User: The target is a HEPN domain-containing protein from Thermoanaerobacter, possibly just one domain of it: MYDTVAFHCQQAVEKYLKGYLIFYGSSIKKTHDLTVLCNMCTNYNEGFKDFFDDCKFLTVFYNEIKYPPAETYEEVTKEEAQKAFEIAQKIRGFVLEQINS

The starting binder is a nanobody: QVQLQESGGGSVQAGGSLRLSCVASGSIRRMNIMDWYRQAPGKQRELVAGIFSQGIALYGDFVKGRFTISRDNAKNTVYLQMDSLKPEDTAVYYCAALQMERGGGLYDYWGHGTQVTVSS

Predicted structure:
């Protein structure tokens, strides 16, 4: 349940960072690693450096298989989902402010 | 092209309650996240609450039990029940929705805001 929340937050941030790069004319990398995308964004605005640890935290929630095998019981906690949600909304606001300013 | 329209704002005395509504012009079933933000004069916009498509609700730290987000898919409406209101809750409240498509599409919808004023 909270795994899906955290996954959606990772996906939202991935799409915001890629959207930012496209807005500034950068090529799109086919990656789900938010630290790579965040690093690329710093080439256009150094303020993205403040999000490196946030992106490192979020990027672990990417999962191409939404329901991992039963043998992997590492559940996302409510606290982790809460943190992921707050990070996603912080980056959402930062990106939109930059594109709309 | 989904449009979001907030309502239910107004003036209330401290300790009072308000219920905000956000009506979408289309189905909210495909919205991965719907949320409420607020912005007081001279302050940064801040997250109040979010509700995910499967019904899980999360809240900003300052809310702690005073507000409740809910959604009614049949009415294409998201609600924010605000109880025990304080003057510090005075702000414009915005509804937002995020739809993520497979293949990379992202749609980020925002309402126009509704004013909430809490007098002491």
């Amino acid at each position: 349940m909270y795994d899906t929340v955290a996954f959606h937050c990772q996906q939202a941030v991935e799409k915001y960072l890629k959207g930012y790069l496209i807005f500034y004319g950068s090529s799109i990398k086919k990656t789900h690693d938010l630290t790579v995308l965040c690093n690329m964004c710093t080439n256009y605005n150094e303020g993205f450096k403040d999000f490196f640890d946030d992106c490192k935290f979020l990027t672990v929630f990417y999962n191409e298989i939404k329901y991992p095998p039963a043998e992997t019981y590492e559940e996302v906690t409510k606290e982790e989902a809460q943190k992921a949600f707050e990070i996603a909304q912080k980056i959402r606001g930062f990106v939109l402010e930059q594109i709309n300013s | 092209q989904v449009q979001l329209q907030e309502s239910g704002g107004g003036s209330v005395q401290a300790g009072g309650s308000l219920r905000l509504s956000c009506v979408a012009s289309g189905s909210i079933r495909r919205m991965n996240i719907m949320d409420w933000y607020r912005q007081a004069p001279g302050k940064q916009r801040e997250l109040v609450a979010g509700i995910f498509s499967q019904g899980i609700a999360l809240y900003g730290d300052f809310v702690k039990g005073r507000f409740t987000i809910s959604r009614d898919n049949a009415k294409n409406t998201v609600y924010l029940q605000m109880d025990s209101l304080k003057p510090e809750d005075t702000a414009v409240y915005y509804c937002a929705a995020l739809q993520m498509e497979r293949g990379g599409g992202l749609y980020d919808y925002w309402g126009h805001g509704t004013q909430v004023t809490v007098s002491s």

Where do they meet?

Advisor: On a mostly helical face of the target. Binder CDR2 covers target Val5, His8 and Phe85, CDR3 lies along target Lys15 and Tyr16, and CDR1 and the framework reach target Gln89 and Arg92. Numbering is sequential along each chain, not by an antibody scheme. All binding verdicts here are read from predicted structures, so neither structures nor outcomes are measured. Each round is compared with the parent sequence, the best design so far.

User: The first round swaps in Asn32Gly and Glu101Ser. The old residues graze target His8 and Lys15, respectively. Does predicted binding rise?

Advisor: It doesn't; it falls sharply, and no reliable pose emerges. Such faint contacts don't explain the loss, so the starting design remains the parent.

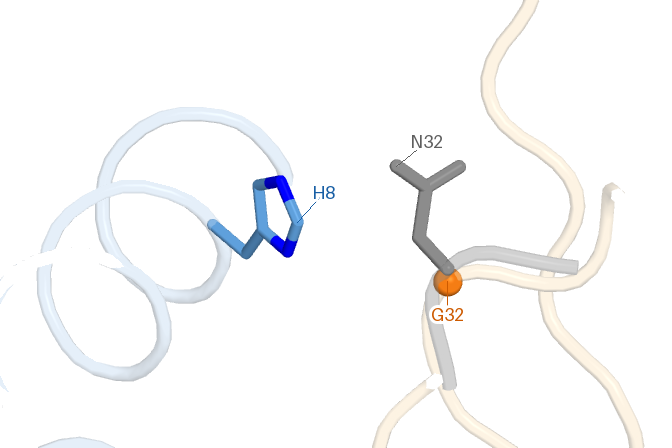
Asn32Gly near target His8, with the old side chain gray, the new one orange and target residues blue. These views use one predicted model apiece and draw its polar contacts as dashes; a bond that most other predictions lack is treated as absent in the text.

User: Next are Asp35His, Gly104Ser and Gly105Asp. Asp35 forms a salt bridge with target Arg92, and both glycines brush target Lys15. Is this a better binder?

Advisor: No, it's predicted to be much poorer, with no dependable placement. Histidine lacks the negative charge that pairs with arginine, which may matter, though the glycine swaps could contribute.

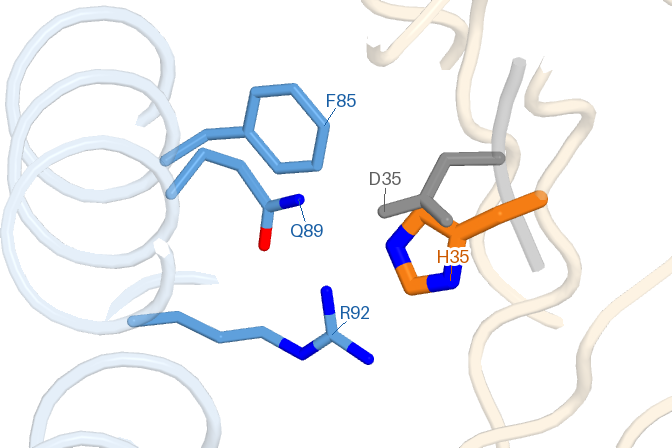
Asp35His with target Phe85, Gln89 and Arg92.

User: Phe52 rests on target Val5, His8, Cys9 and Phe85, and Leu58 on that same Phe85. Asp108 hydrogen-bonds to target Tyr16 and pairs with target Arg92. Would Phe52Tyr, Leu58Asp and Asp108Thr make binding worse or better?

Advisor: Far worse, in the prediction, and the pose becomes uncertain. Adding polarity to a greasy patch and removing a charge partner are both plausible costs.

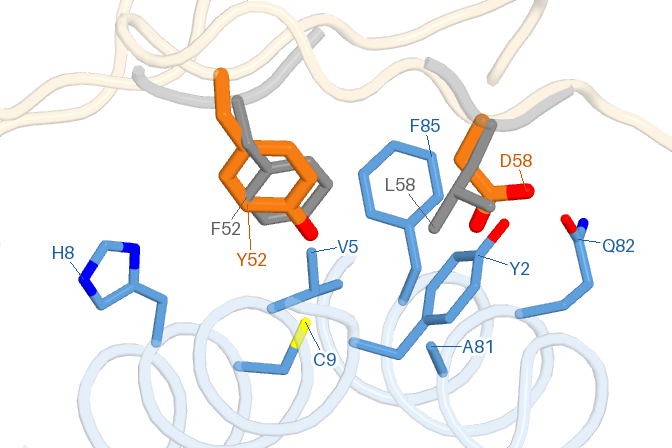
Phe52Tyr and Leu58Asp overlaid on the parent pose, near target Val5, His8 and Phe85.

User: With Ile56Tyr, Ala97Pro and Gly104Thr, does the binder become less sticky? Ile56 lies against target Met1, Tyr2 and Val5, while Ala97 skims target Arg92 and Gly104 target Lys15.

Advisor: Yes, it's expected to be much less sticky, with no clear docking. Tyrosine may crowd its spot, or proline may distort the base of CDR3.

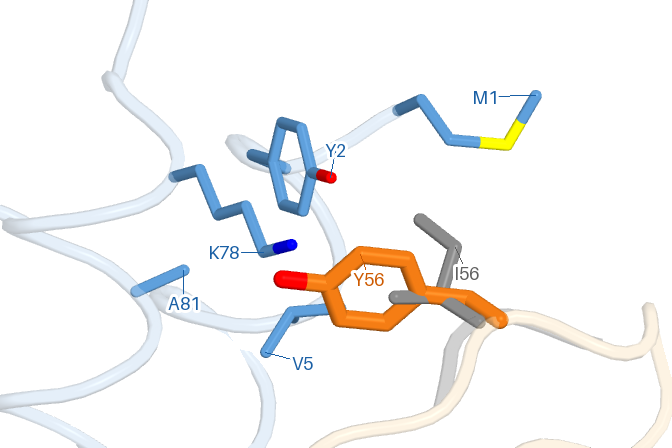
Ile56Tyr overlaid on the parent pose, near target Met1, Tyr2 and Val5.

User: Gain, loss or neutral for Asn32Asp, Leu58Gln and Leu106Ile? Asn32 grazes target His8, Leu58 contacts target Phe85, and Leu106 leans on target Lys15 and Tyr16.

Advisor: A large predicted loss, without a trustworthy pose. Glutamine is a more polar partner for an aromatic ring, and isoleucine branches closer to the backbone, but neither is tested alone.

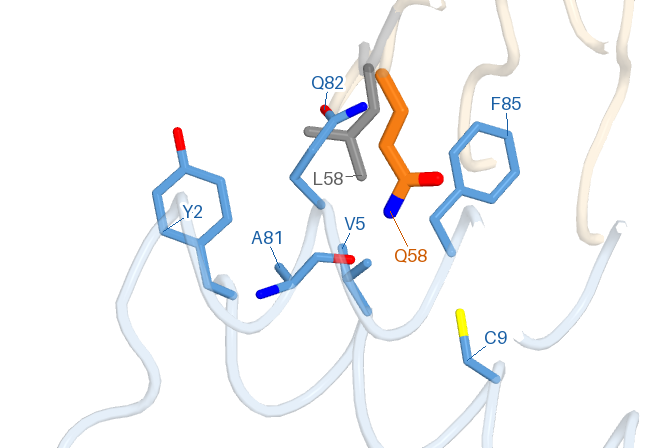
Leu58Gln overlaid on the parent pose, near target Gln82 and Phe85.

User: Is the variant with Gly50Thr, Leu58Met and Gly105Leu worse than the parent? Gly50 touches target Phe85 lightly, Leu58 sits against it, and Gly105 brushes target Lys15.

Advisor: Yes, it's computed to be far worse, and its position is unresolved. Methionine is still hydrophobic, so its shape, or the bulk replacing a glycine, may be responsible.

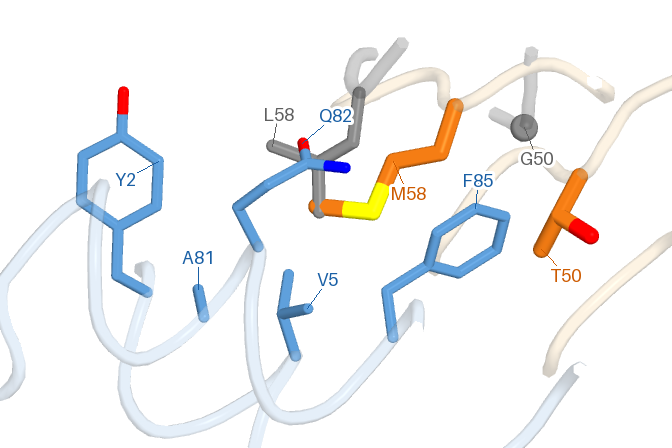
Leu58Met and Gly50Thr near target Gln82 and Phe85.

User: Do Ile56Tyr, Leu58Ile and Leu106Tyr raise binding? The old residues cover target Met1, Tyr2 and Val5; target Phe85; and target Lys15 and Tyr16, respectively.

Advisor: They don't; predicted binding drops steeply, leaving no convincing complex. All three sites stay largely hydrophobic, which suggests that shape matters too.

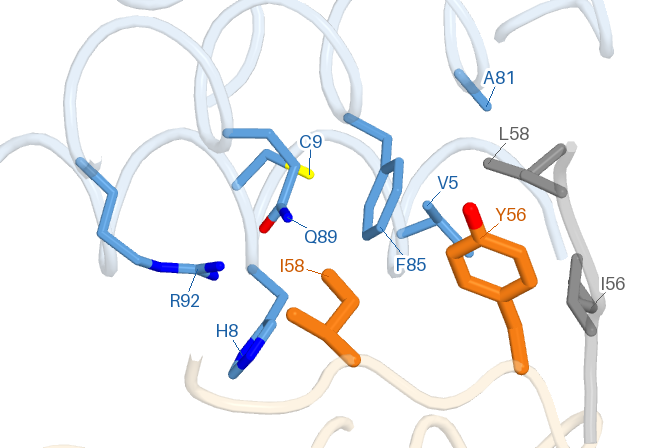
Ile56Tyr and Leu58Ile near target Val5, Ala81 and Phe85.

User: Gly50 skims target Phe85, Leu98 contacts target Tyr16, and Met100 spans target His8, Gln11, Ala12 and Lys15. Do Gly50Ser, Leu98Ile and Met100Pro give a better binder?

Advisor: No, a much poorer one in the model, with no settled pose. Proline lacks methionine's reach and constrains the loop, making it a suspect, though not an isolated one.

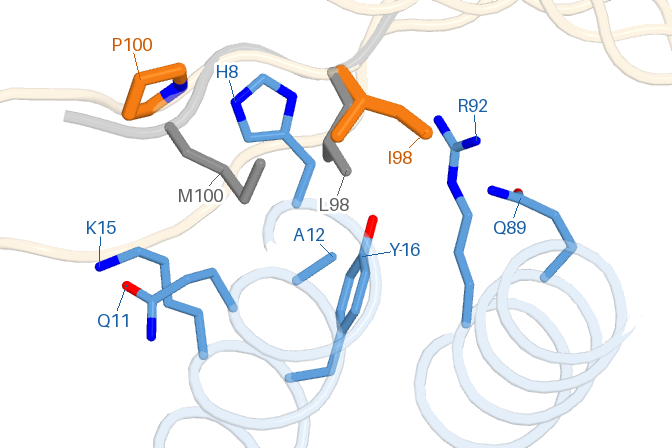
Met100Pro and Leu98Ile overlaid on the parent pose, near target His8, Lys15 and Tyr16.

User: Worse or better with Phe52Ile, Leu58Arg and Asp108Gly? Phe52 covers the patch around target Val5 and His8, Leu58 meets target Phe85, and Asp108 bonds to target Tyr16 and Arg92.

Advisor: Much worse, by prediction, and the binder can't be placed reliably. An aromatic ring, a nonpolar contact and a salt bridge are all put at risk together.

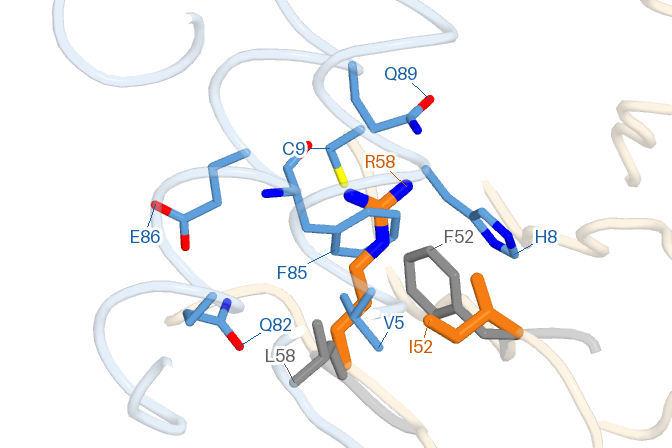
Leu58Arg and Phe52Ile overlaid on the parent pose, near target Val5, His8 and Phe85.

User: Does Phe52Tyr alone make it less sticky? The original ring sits among target Val5, His8, Cys9 and Phe85.

Advisor: Yes, predicted stickiness falls greatly, and the docking is uncertain. Only a hydroxyl is added, so this patch probably lacks room or a partner for it. This swap could account for the third round's loss by itself.

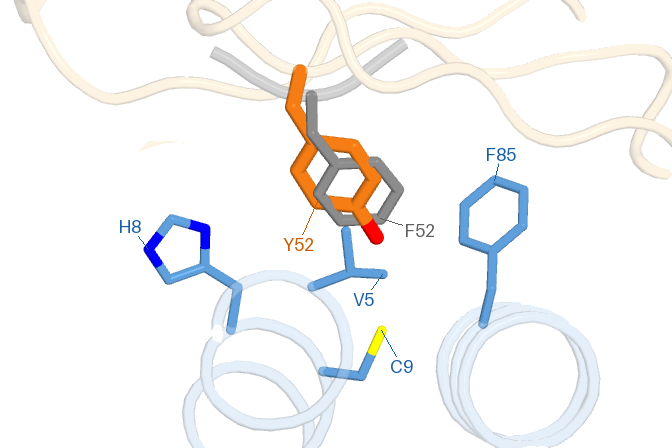
Phe52Tyr overlaid on the parent pose, with target Val5, His8, Cys9 and Phe85.

User: How would you label Ile33Leu, Met100Trp and Leu106Lys? Ile33 grazes target Phe85 and Gln89, Met100 stretches from target His8 to Lys15, and Leu106 meets target Lys15 and Tyr16.

Advisor: A predicted loss, clear though milder than the earlier ones, with no reliable pose. Tryptophan may be too bulky, or the new lysine may repel target Lys15.

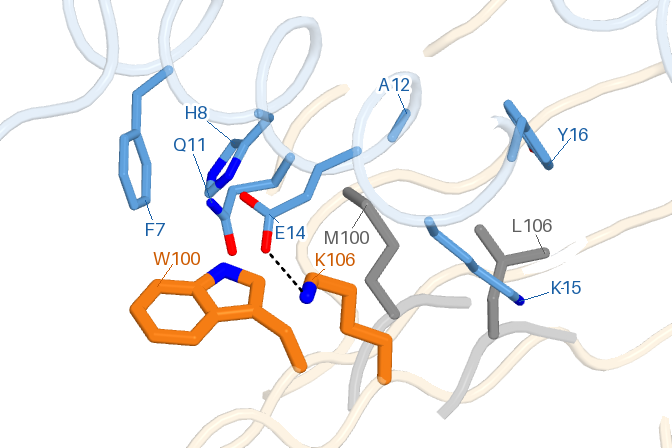
Met100Trp and Leu106Lys near target His8, Lys15 and Tyr16.

User: The backbone of Tyr59 hydrogen-bonds to target Gln82. Is Tyr59Arg worse than the parent?

Advisor: Yes, far worse as modelled, with no firm placement. Arginine could make the same backbone bond, so that contact doesn't explain it. Perhaps the ring supports the binder's local structure.

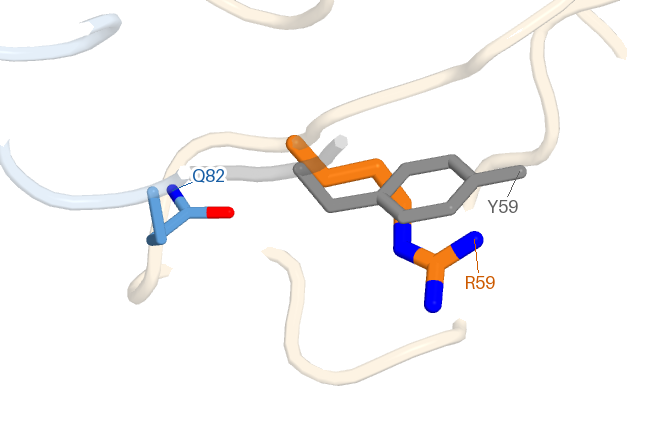
Tyr59Arg with target Gln82.

User: Gly104 and Gly105 both brush target Lys15. Do Gly104Asp and Gly105Trp raise binding?

Advisor: They do, by a large predicted margin, and this becomes the parent sequence. Asp104 rests against target Lys18 and forms a salt bridge with it, despite the like charge of target Glu14 nearby. Trp105 only grazes target Lys15, which now hydrogen-bonds to the backbones of binder Glu101 and Gly103. The charge pairing and a better-seated loop are likely reasons, but neither swap can take sole credit.

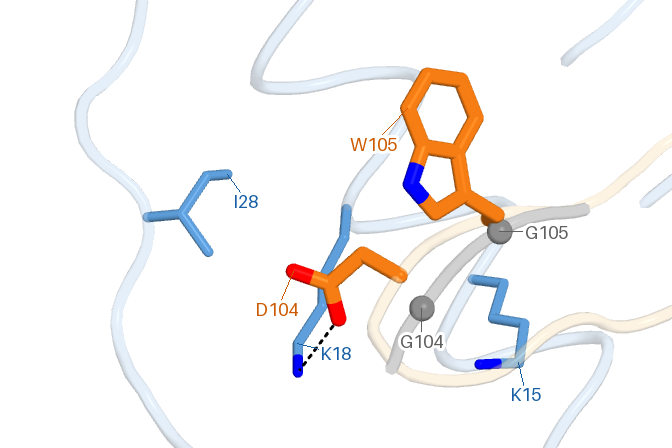
Gly104Asp and Gly105Trp near target Lys15 and Lys18.

User: Do Gly50Ala, Leu58Gln and Asp104Pro make a better binder? Gly50 and Leu58 adjoin target Phe85, and Asp104 pairs with target Lys18.

Advisor: No, it's expected to be far poorer, and its pose is unclear. Proline cannot keep the salt bridge, although changes beside target Phe85 may also hurt.

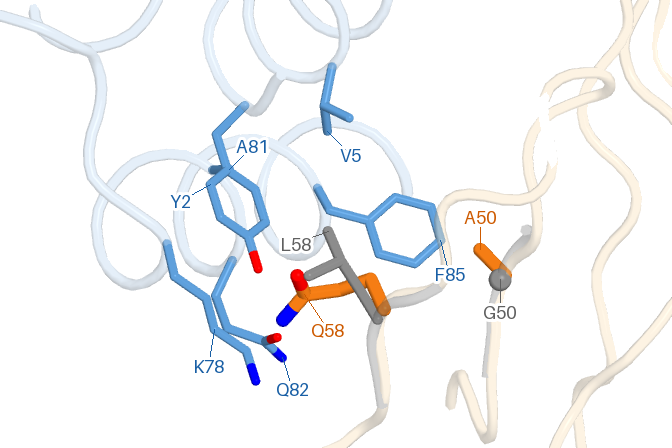
Leu58Gln and Gly50Ala overlaid on the parent pose, near target Gln82 and Phe85.

User: Ile56 contacts target Met1, Tyr2 and Val5, Leu58 target Phe85, and Leu98 target Tyr16. Would Ile56Thr, Leu58Asp and Leu98Tyr be worse or better?

Advisor: Much worse, the prediction says, with no credible docking. The CDR2 swaps put polar groups against nonpolar surface, a possible cause that can't be separated from the tyrosine's bulk.

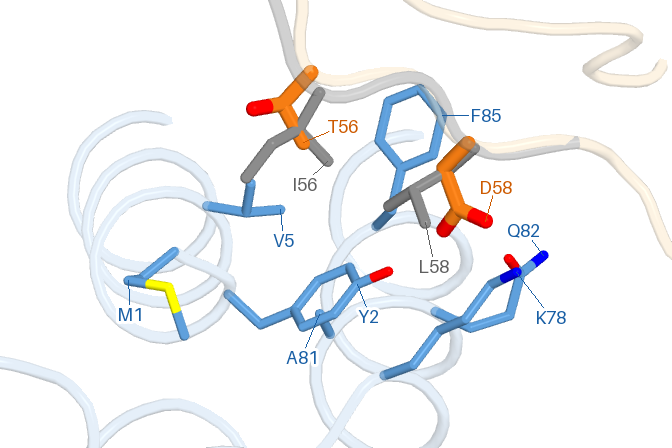
Leu58Asp and Ile56Thr overlaid on the parent pose, near target Tyr2, Val5 and Phe85.

User: Gln54 lies against target Thr4. Does Gln54Phe make the binder less sticky?

Advisor: No, it's predicted to be stickier, and the swap joins the parent sequence. The ring reaches target Met1, Thr4, Val5 and His8. That wider nonpolar coverage apparently outweighs losing binder Tyr37's hydrogen bond to target Arg92 and binder Phe52's contact with target Cys9.

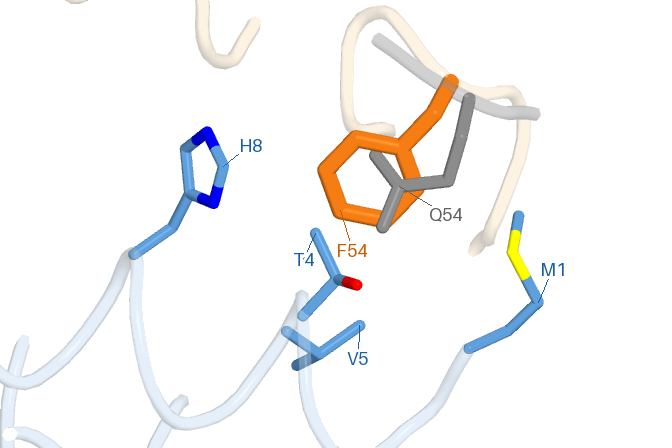
Gln54Phe with target Met1, Thr4, Val5 and His8.

User: Leu58 now touches target Gln82 and Phe85. Is Leu58Val a gain, a loss or neutral?

Advisor: A predicted loss, so leucine stays. Valine meets the same residues, and binder Ile33 even gains contact with target Phe85, so the contacts alone don't explain it. The shorter side chain may fit less snugly.

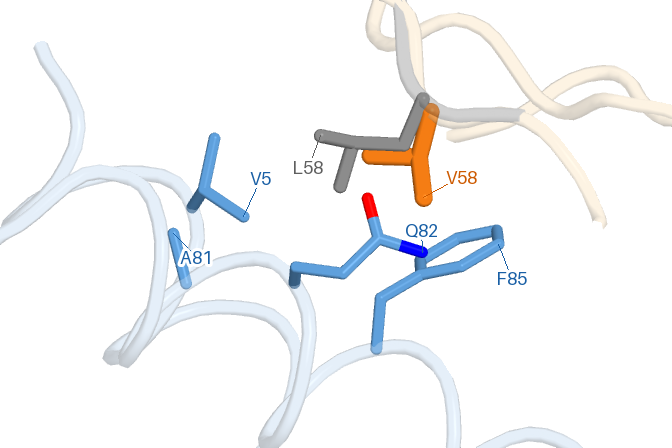
Leu58Val near target Gln82 and Phe85.

User: Is the variant with Arg30Thr, Asn32Asp and Gly103Ser worse? Arg30 has no consistent target contact, Asn32 grazes target His8, and Gly103's backbone bonds to target Lys15.

Advisor: No, it's predicted to be better, and all three swaps enter the parent sequence. Ser103 keeps the backbone bond, Thr30 and Asp32 make no lasting contact, and binder Phe54 loses target Met1. None of that explains the gain; a more negative charge or altered loop shape might. Asn32Asp also appeared in a losing round, so its own effect is unknown.

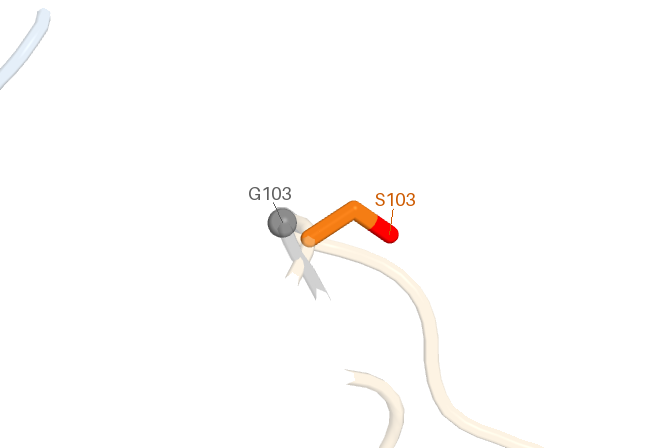
Gly103Ser, with no target residue close enough to be drawn.

User: Tyr59's backbone bonds to target Gln82, and Tyr109 skims target Arg92. Do Tyr59Lys and Tyr109Arg raise binding?

Advisor: They don't; modelled binding falls sharply, with no dependable pose. Position 59 again trades its ring for a positive charge, and Arg109 might repel target Arg92, but their effects aren't separable.

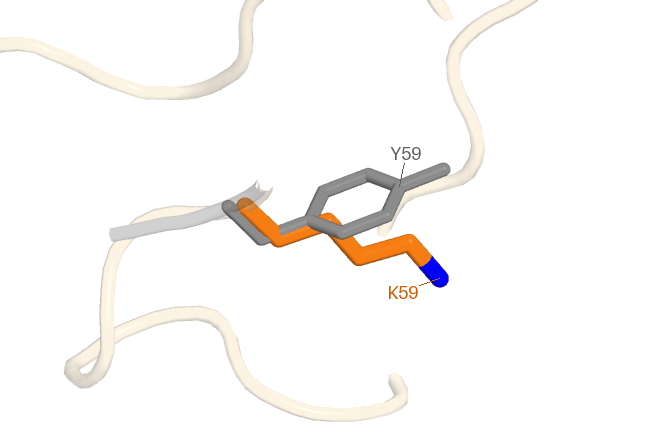
Tyr59Lys overlaid on the parent pose, with no target residue close enough to be drawn.

User: Which design is best overall?

Advisor: The one carrying Arg30Thr, Asn32Asp, Gln54Phe, Gly103Ser, Gly104Asp and Gly105Trp. It is predicted to bind far better than the start, with a confidently modelled interface: QVQLQESGGGSVQAGGSLRLSCVASGSIRTMDIMDWYRQAPGKQRELVAGIFSFGIALYGDFVKGRFTISRDNAKNTVYLQMDSLKPEDTAVYYCAALQMERSDWLYDYWGHGTQVTVSS

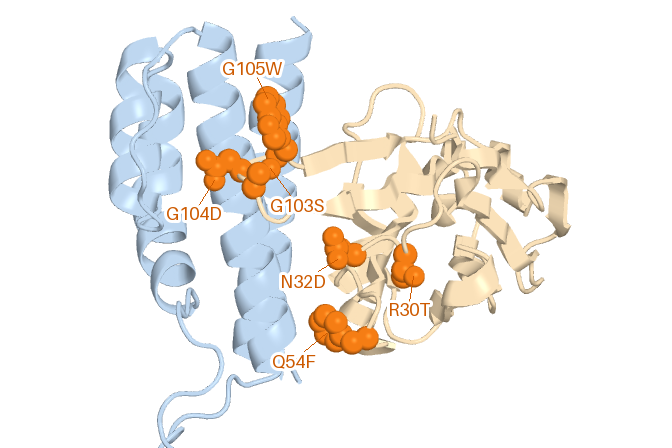
The final complex, with the target pale blue, the binder pale orange and side chains that differ from the start as orange spheres.

User: So what does this target want from a binder?

Advisor: The predictions favor well-fitted hydrophobic side chains over target Val5, His8 and Phe85: binder Phe52, Phe54, Ile56 and Leu58. Single swaps support phenylalanine at 52 and 54, leucine at 58 and tyrosine at 59.

They also favor acids facing the target's positive charges, with binder Asp35 and Asp108 at Arg92, and binder Asp104, introduced alongside Trp105, at Lys18. In CDR3, flexible Met100 and aliphatic Leu106 cover the area around target Ala12 and Lys15, while the backbone at 101 and 103 bonds to that lysine. Framework Tyr37, Leu47 and Trp110 complete the interface around target Phe85, Gln89 and Leu96, though none is varied.

The predictions argue against a hydroxyl on the ring at 52, a shorter side chain at 58 and arginine at 59. More tentatively, since these come only in combinations, they disfavor prolines in CDR3, side chains at Gly50, polar residues at 56 or 58, and removing the salt-bridging aspartates.